Antibody Fv variants against a nuclear transport factor 2 family protein

The binder, an antibody Fv, covers a surface of helices, strands and connecting loops on a nuclear transport factor 2 family protein from Actinomycetota. This surface combines a small hydrophobic patch with charged side chains and exposed backbone groups. All structures and binding outcomes described here are computed predictions, and none has been measured in an experiment.

Target sequence: MGPIASERDPRITVDAMLQAVNEHQLEKLAASFDADYVNETPSHPERSFRGNAQVKKNWAQIFASIPDVTARVVSSVVDGERAWVELEMSGSKIDGASFLMRGVVIFAVGEDVIRSARFYLEPVEETSGDVDAAVNRVIRSSDRDT

Starting binder: VH: DVQLQESGPSLVKPSQTLSLTCSVTGDSVSNGLWSWIRKFPGNRLEYMGFVNYAGKAYYNPSLKSRISITRDTSKNQYYLDLNSVTTEDTATYYCANGLGSYWGQGTLVTVSA VL: DIVLTQSPATLSVTPGNSVSLSCRASQSVIWKLHWYQQKSHESPRLLIKYADELHSGIPSRFSGSGSGTDFTLSINSVETEDFGMYFCQQLPKLSRTFGGGTKLEIK

Backbone model:
């Protein structure tokens, strides 16, 4: 009998899923997620969803639109059954536009499947101004506030 | 244990279409990316293109007007068609998965009159 | 299109010594660069994927580094089985260009 699930490094499951992403193996990718998978996007709550059927739908569209998309782990740490993974995702859209996202995803793994994740991935804004401009945007009042 | 094997003619006349088959075992061509690469005399490698899980193909722009990559999921095969060949298309042709972790053994195709 | 320039064209080394092979891109490829080995009469063998990730089953004496335009393949303590051709490949453009190769040979 192999190691019990609670002793297994959750990054093994996450790395296998990311390999399926990078090889565009849609069925293997979707199967890395539990049938009752919970996906949270805390900065964009309306984007949250359940189930690996939606994972498959999402990635079918991503692979069709960004035929060279790949993901790379920048760093990761393990906390119990969770893997905190800093990711970079990149590719070229069919229209030639760059696709680049960076951030952290927190995967919860059990029984060799991803049961839930919290996504903190954001598009990279390479021309959005410097830190002073960014702070100014955060602290300014807007018309929506009035 | 994924294996890829190229098959097709070893000799093609100029102006004809070069057609090759890659047979895949141990994985499905309906998953992932499936590529063609060729190696010219003098050790120069050229990436030709790939077909994805949905059957859509993407090509090296240098070949775009002459190349077609297709697949047959029921036979677990994918194909290269290169139109209007010249002697400059003489090369060893490889099939490989998209990552490049599995390659066929290669097949030499000579283009000559 | 992206040109990959590999240097040196030929590198002679005594087994047991360490070497570094260079691949320089004409435009940034960020981290999307692979390294392959090809010995005589064999198909290419993937060594390093995505600039610095060792492919499964490749000996740990191989390593990759770099980002953007400058990339290095390092081989610690070269073994006799390591002699052959080495190629880099860029992924961001659909040409997916290979470098011209470096021949690693016994000194």

Binder residues carry the prefix H: for the heavy chain or L: for the light chain, and residues without a prefix belong to the target. Numbering runs sequentially along each chain. Every design is made from, and compared with, the current lead, meaning the best design up to that point.

In the starting model, CDR-H1 lies along the segment from H24 to K28, while CDR-H2 places aromatic rings against L26, F63 and P67. CDR-H3 meets E23. The light chain covers the strands bearing T70 to R72 and E88 to S90.

The first design carries H:G32D+L:R96L, and relative to the starting binder, predicted binding deteriorates sharply. Originally, H:G32 forms a backbone-to-backbone hydrogen bond with H24, and L:R96 only grazes D68. The variant cannot be placed reliably on the target. Such a close backbone approach may leave no room for aspartate, although the two changes are not separated here. Neither is kept.

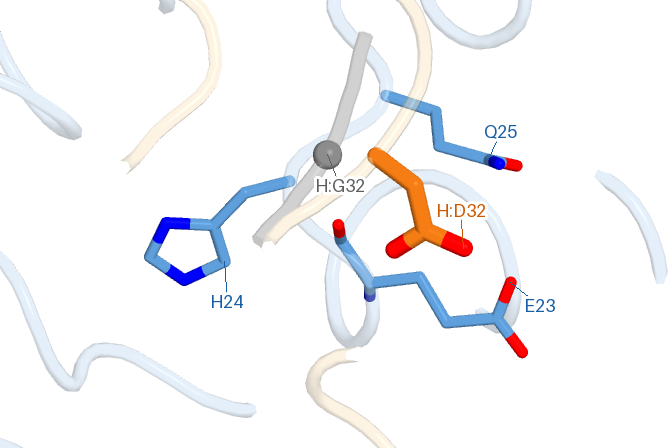
H:G32D, laid onto the earlier design's pose, is shown near E23, H24 and Q25, with the old side chain gray, the new one orange and target residues blue. Dashes in these pictures mark polar contacts in a single prediction; the discussion ignores those that don't recur across predictions.

When L:Y50Q is introduced, the complex with the target is predicted to be tighter. The CDR-L2 tyrosine rests against N22 and T70, whereas glutamine hydrogen-bonds to T70 and the backbone of A71 and lies against R72. A flexible amide, able both to donate and to accept hydrogen bonds, probably suits this polar stretch of strand better than a ring does. This design becomes the current lead.

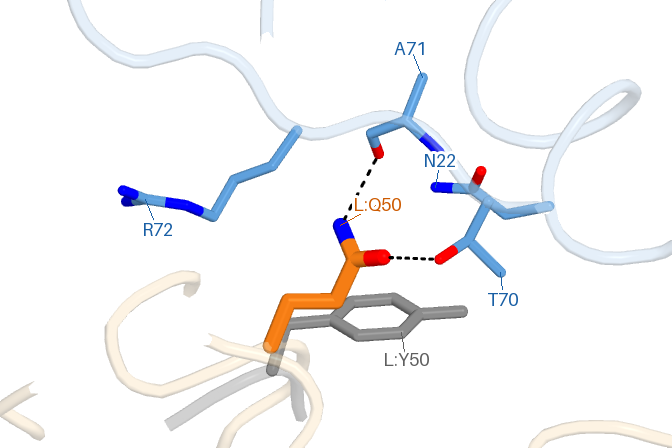
L:Y50Q is shown with target residues N22, T70, A71 and R72.

Here H:Y58W greatly lowers predicted binding. In the current lead, this CDR-H2 tyrosine sits against P67, a common pairing of an aromatic face with a proline ring. With tryptophan, no dependable arrangement of the complex emerges. The larger indole may not fit the available space, and the change is dropped.

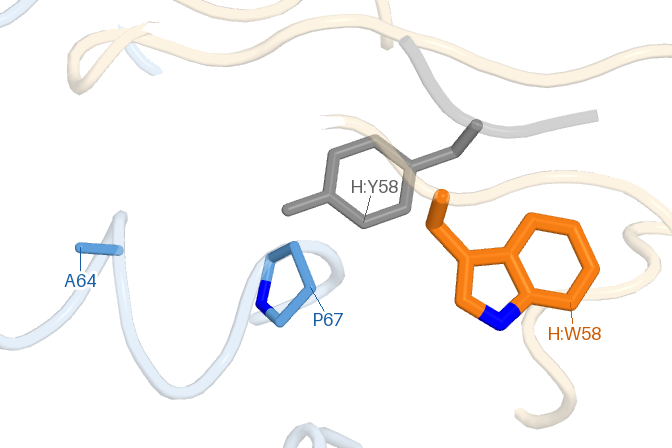
H:Y58W is shown with target residues A64 and P67.

With H:Y58R in place, the binder is predicted to underperform the current lead. Its position on the target becomes uncertain, so no contact can be assigned to the arginine. A flexible, charged side chain is plausibly a poor substitute for a ring against P67. Tyrosine stays.

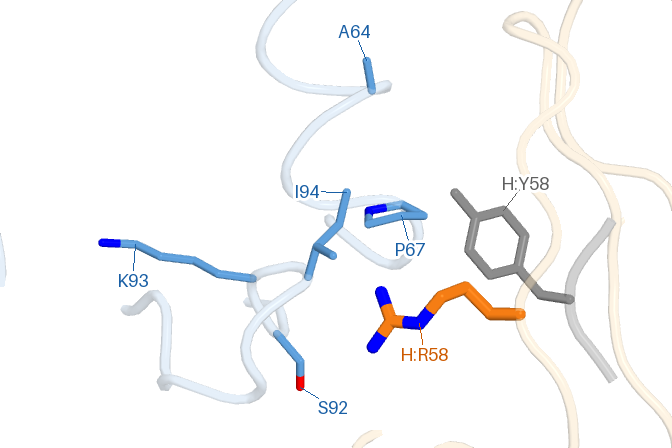
H:Y58R is shown with target residues A64, P67, S92, K93 and I94.

For H:N31G+H:L33F, modelled binding deteriorates markedly relative to the current lead. Beforehand, H:N31 lightly brushes H24, Q25 and E27, while H:L33 leans on H24 and shares a backbone hydrogen bond with E23. The variant has no well-defined binding mode. Glycine could loosen CDR-H1 and phenylalanine could crowd H24, but their separate effects are unknown. Both are discarded.

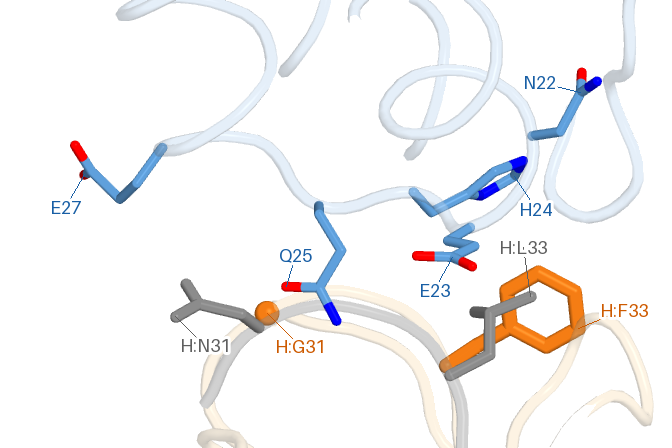
H:N31G+H:L33F is shown with target residues N22, E23, H24, Q25 and E27.

When L:R96H is introduced, the predicted strength of the complex is essentially no different. The CDR-L3 arginine makes only marginal contact with D68, and histidine makes no consistent contact with the target. Despite their opposite charges, the arginine and D68 therefore seem to contribute little as a pair. The current lead is retained, with its arginine.

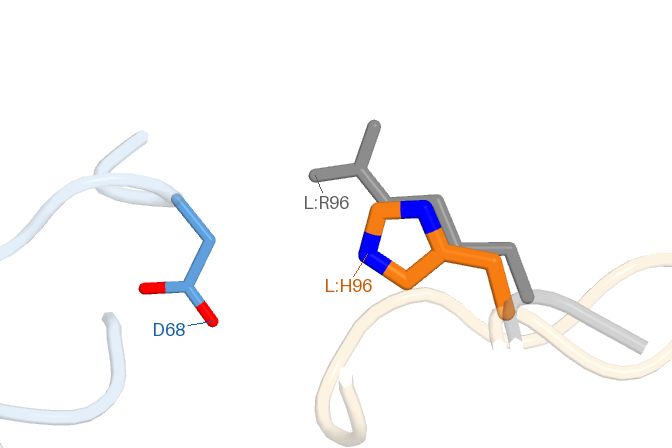
L:R96H is shown with target residue D68.

Here H:L33Y+H:Y58V lowers computed binding substantially. The changes replace both the leucine against H24 and the ring against P67, and the resulting complex is too uncertain for contacts to be read. This is another poor result involving an aromatic residue at H:33, but a valine too short to cover P67 could equally explain it. Neither change is carried forward.

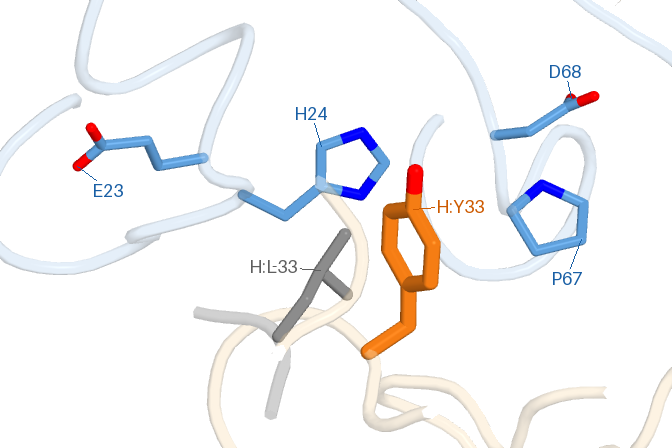
H:L33Y is shown with target residues E23, H24, P67 and D68.

With H:Y53F+H:L99I in place, the binder is expected to underperform the current lead. Phenylalanine at H:53 contacts L26, A60 and F63, but lacks the hydroxyl that bonds tyrosine to the A60 backbone. In CDR-H3, isoleucine makes fuller contact with E23 than leucine does, while elsewhere L:Q50 loses its contact with R72. The losses may outweigh the added packing, though neither change can be blamed individually. The pair is set aside.

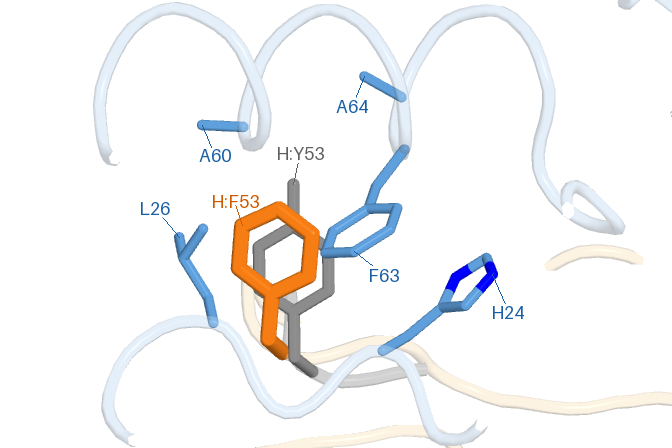
H:Y53F is shown with target residues H24, L26, A60, F63 and A64.

For H:Y58W+H:L99I, predicted binding deteriorates steeply relative to the current lead. The tyrosine contact with P67 and the faint leucine contact with E23 give way to a complex that cannot be modelled with confidence. Tryptophan alone already causes a large predicted loss, so it is the likely cause, and isoleucine does not rescue it. The current lead stands.

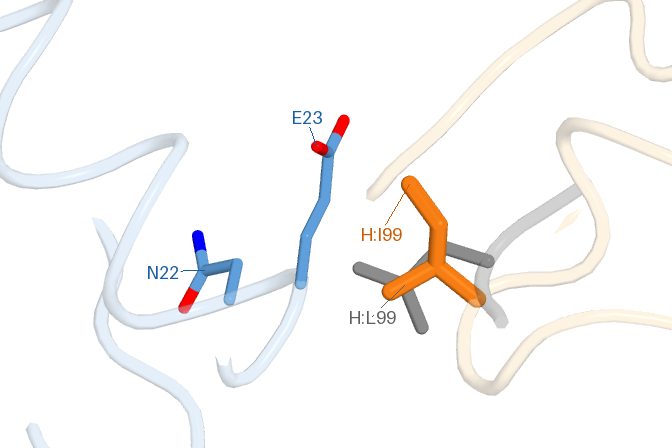
H:L99I is shown with target residues N22 and E23.

When H:F50M+L:Q50L is introduced, the modelled complex is much weaker. H:F50 only skims P67 in the current lead, whereas L:Q50 hydrogen-bonds to T70 and the A71 backbone and contacts R72. No trustworthy placement is found for the variant. A leucine side chain cannot form those hydrogen bonds, which offers one explanation, but removing the heavy-chain ring could also disturb support for the binding loops. Both changes are dropped.

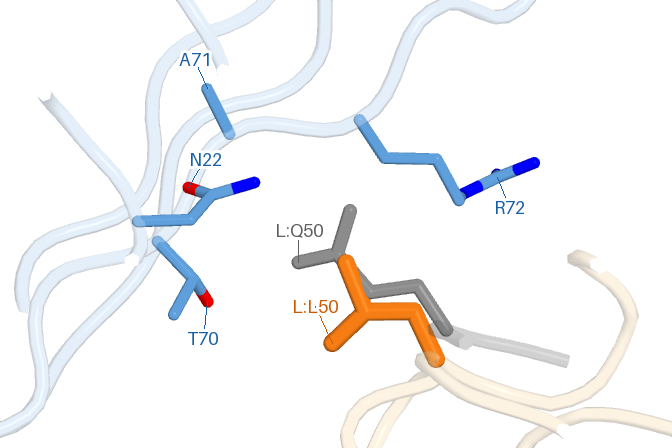
L:Q50L is shown with target residues N22, T70, A71 and R72.

Here H:G32Y strongly lowers predicted binding. The glycine backbone bonds to that of H24, while the tyrosine variant has no settled position on the target. This single change, in keeping with the earlier design containing aspartate, suggests that the loop depends on the small size or backbone freedom of glycine. Glycine is retained.

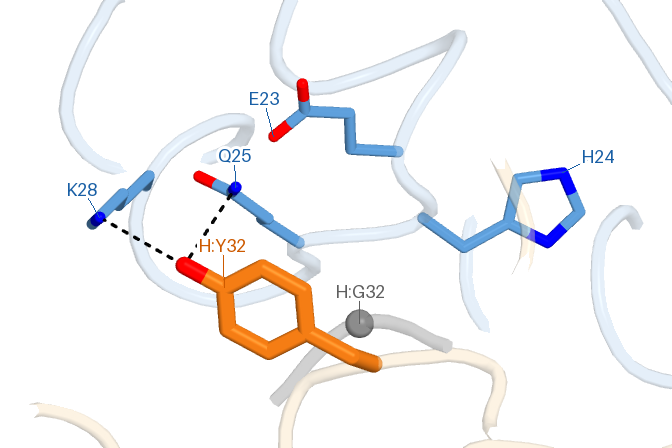
H:G32Y is shown with target residues E23, H24, Q25 and K28.

With H:L33Q+H:Y58F in place, the binder is predicted to outperform the current lead. Glutamine still lies against H24, and hydrogen bonds to H24 and the P67 backbone replace the earlier backbone bond to E23. Phenylalanine preserves the P67 contact and also reaches I94. Elsewhere, L:K32 loses a hydrogen bond to S90, and L:Q50 no longer rests on R72. The gain could come from the polar links, the broader hydrophobic contact or both. This design becomes the current lead.

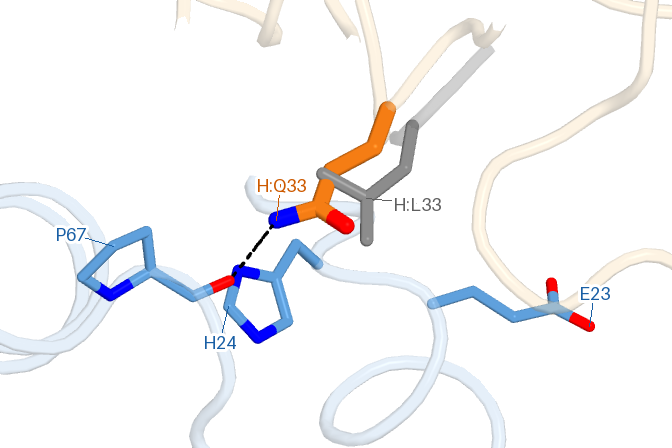
H:L33Q is shown with target residues E23, H24 and P67.

For H:N52S+L:P92G, computed binding improves greatly relative to the current lead. H:N52 has no persistent target contact, and serine only just reaches P67. In CDR-L3, a backbone hydrogen bond from L:P92 to S92 gives way to slight glycine contacts with D68 and S92. These local contacts do not explain the gain.

The wider interface does shift. H:N31 gains a hydrogen bond to the L26 backbone, H:A54 meets A64, and L:L94 settles against D68. Meanwhile, H:Q33 loses both of its hydrogen bonds and H:Y53 loses its bond to A60. The smaller residues may let the loops seat differently, although neither is tested alone. Both changes enter the current lead.

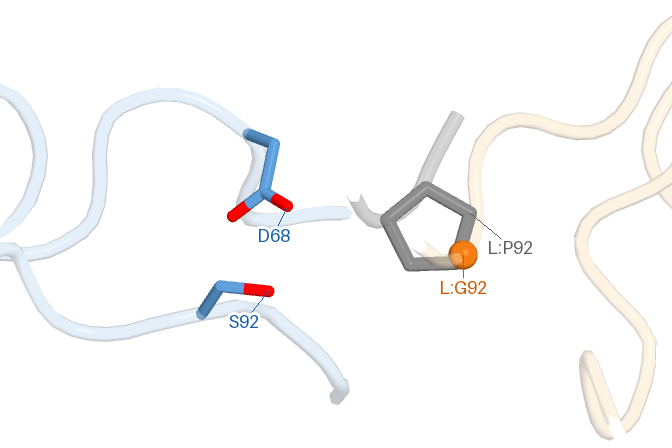
L:P92G is shown with target residues D68 and S92.

When H:Y53H+L:I30T is introduced, the complex is predicted to be weaker. Tyrosine covers L26, A60 and F63, whereas histidine bonds to the A60 backbone and contacts F63 and A64 but not L26. In CDR-L1, threonine gives up the slight contacts of isoleucine with S90 and L100. H:Q33 regains its two hydrogen bonds and H:N31 meets E27, but the bonds from H:N31 to L26 and from L:Q50 to T70 disappear, as does the H:A54 contact with A64. Reduced hydrophobic coverage may contribute to the decline, and the changes are not kept.

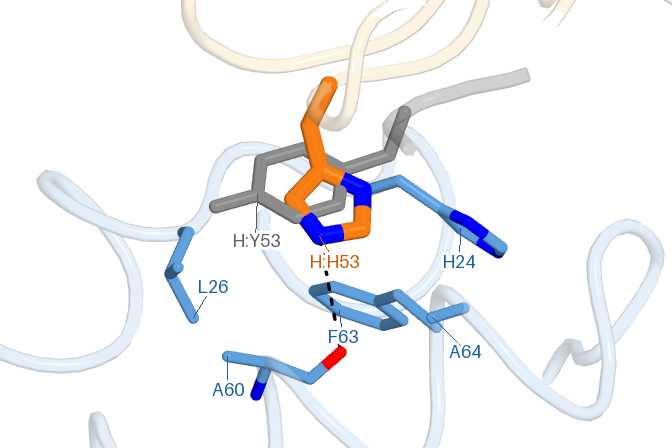
H:Y53H is shown with target residues H24, L26, A60, F63 and A64.

The best design overall carries H:L33Q+H:N52S+H:Y58F+L:Y50Q+L:P92G. It is predicted to bind far better than the starting binder, and its interface is modelled with confidence.

Final binder: VH: DVQLQESGPSLVKPSQTLSLTCSVTGDSVSNGQWSWIRKFPGNRLEYMGFVSYAGKAFYNPSLKSRISITRDTSKNQYYLDLNSVTTEDTATYYCANGLGSYWGQGTLVTVSA VL: DIVLTQSPATLSVTPGNSVSLSCRASQSVIWKLHWYQQKSHESPRLLIKQADELHSGIPSRFSGSGSGTDFTLSINSVETEDFGMYFCQQLGKLSRTFGGGTKLEIK

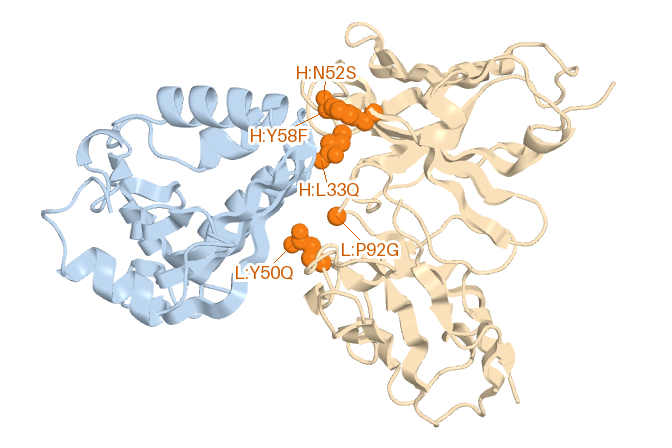
The final complex is shown with the target pale blue, the binder pale orange and the side chains that differ from the start as orange spheres.

On the heavy chain, the predictions favor glycine at H:32 for a close backbone approach to H24, tyrosine at H:53 over the hydrophobic patch of L26, A60 and F63, and a six-membered aromatic ring at H:58 against P67. Glutamine at H:33, beside H24, is favored together with phenylalanine at H:58. Small residues at H:52 and L:92 are likewise supported only as a pair.

On the light chain, the predictions favor an amide at L:50 that can bond to T70 and the A71 backbone. In the final model, L:W31 engages R72, E88 and S90, L:K32 bonds to T70 and the backbones of D68 and S90, and L:D52 forms a salt bridge with R72, although none of these three positions is varied.

The predictions argue against a bulky residue at H:32 and against tryptophan or arginine at H:58. With less certainty, because the changes come in pairs, they also disfavor aspartate at H:32, aromatic residues at H:33, phenylalanine or histidine at H:53, and leucine at L:50. Overall, the fit of the loops across this surface appears to matter more to predicted binding than the preservation of every hydrogen bond.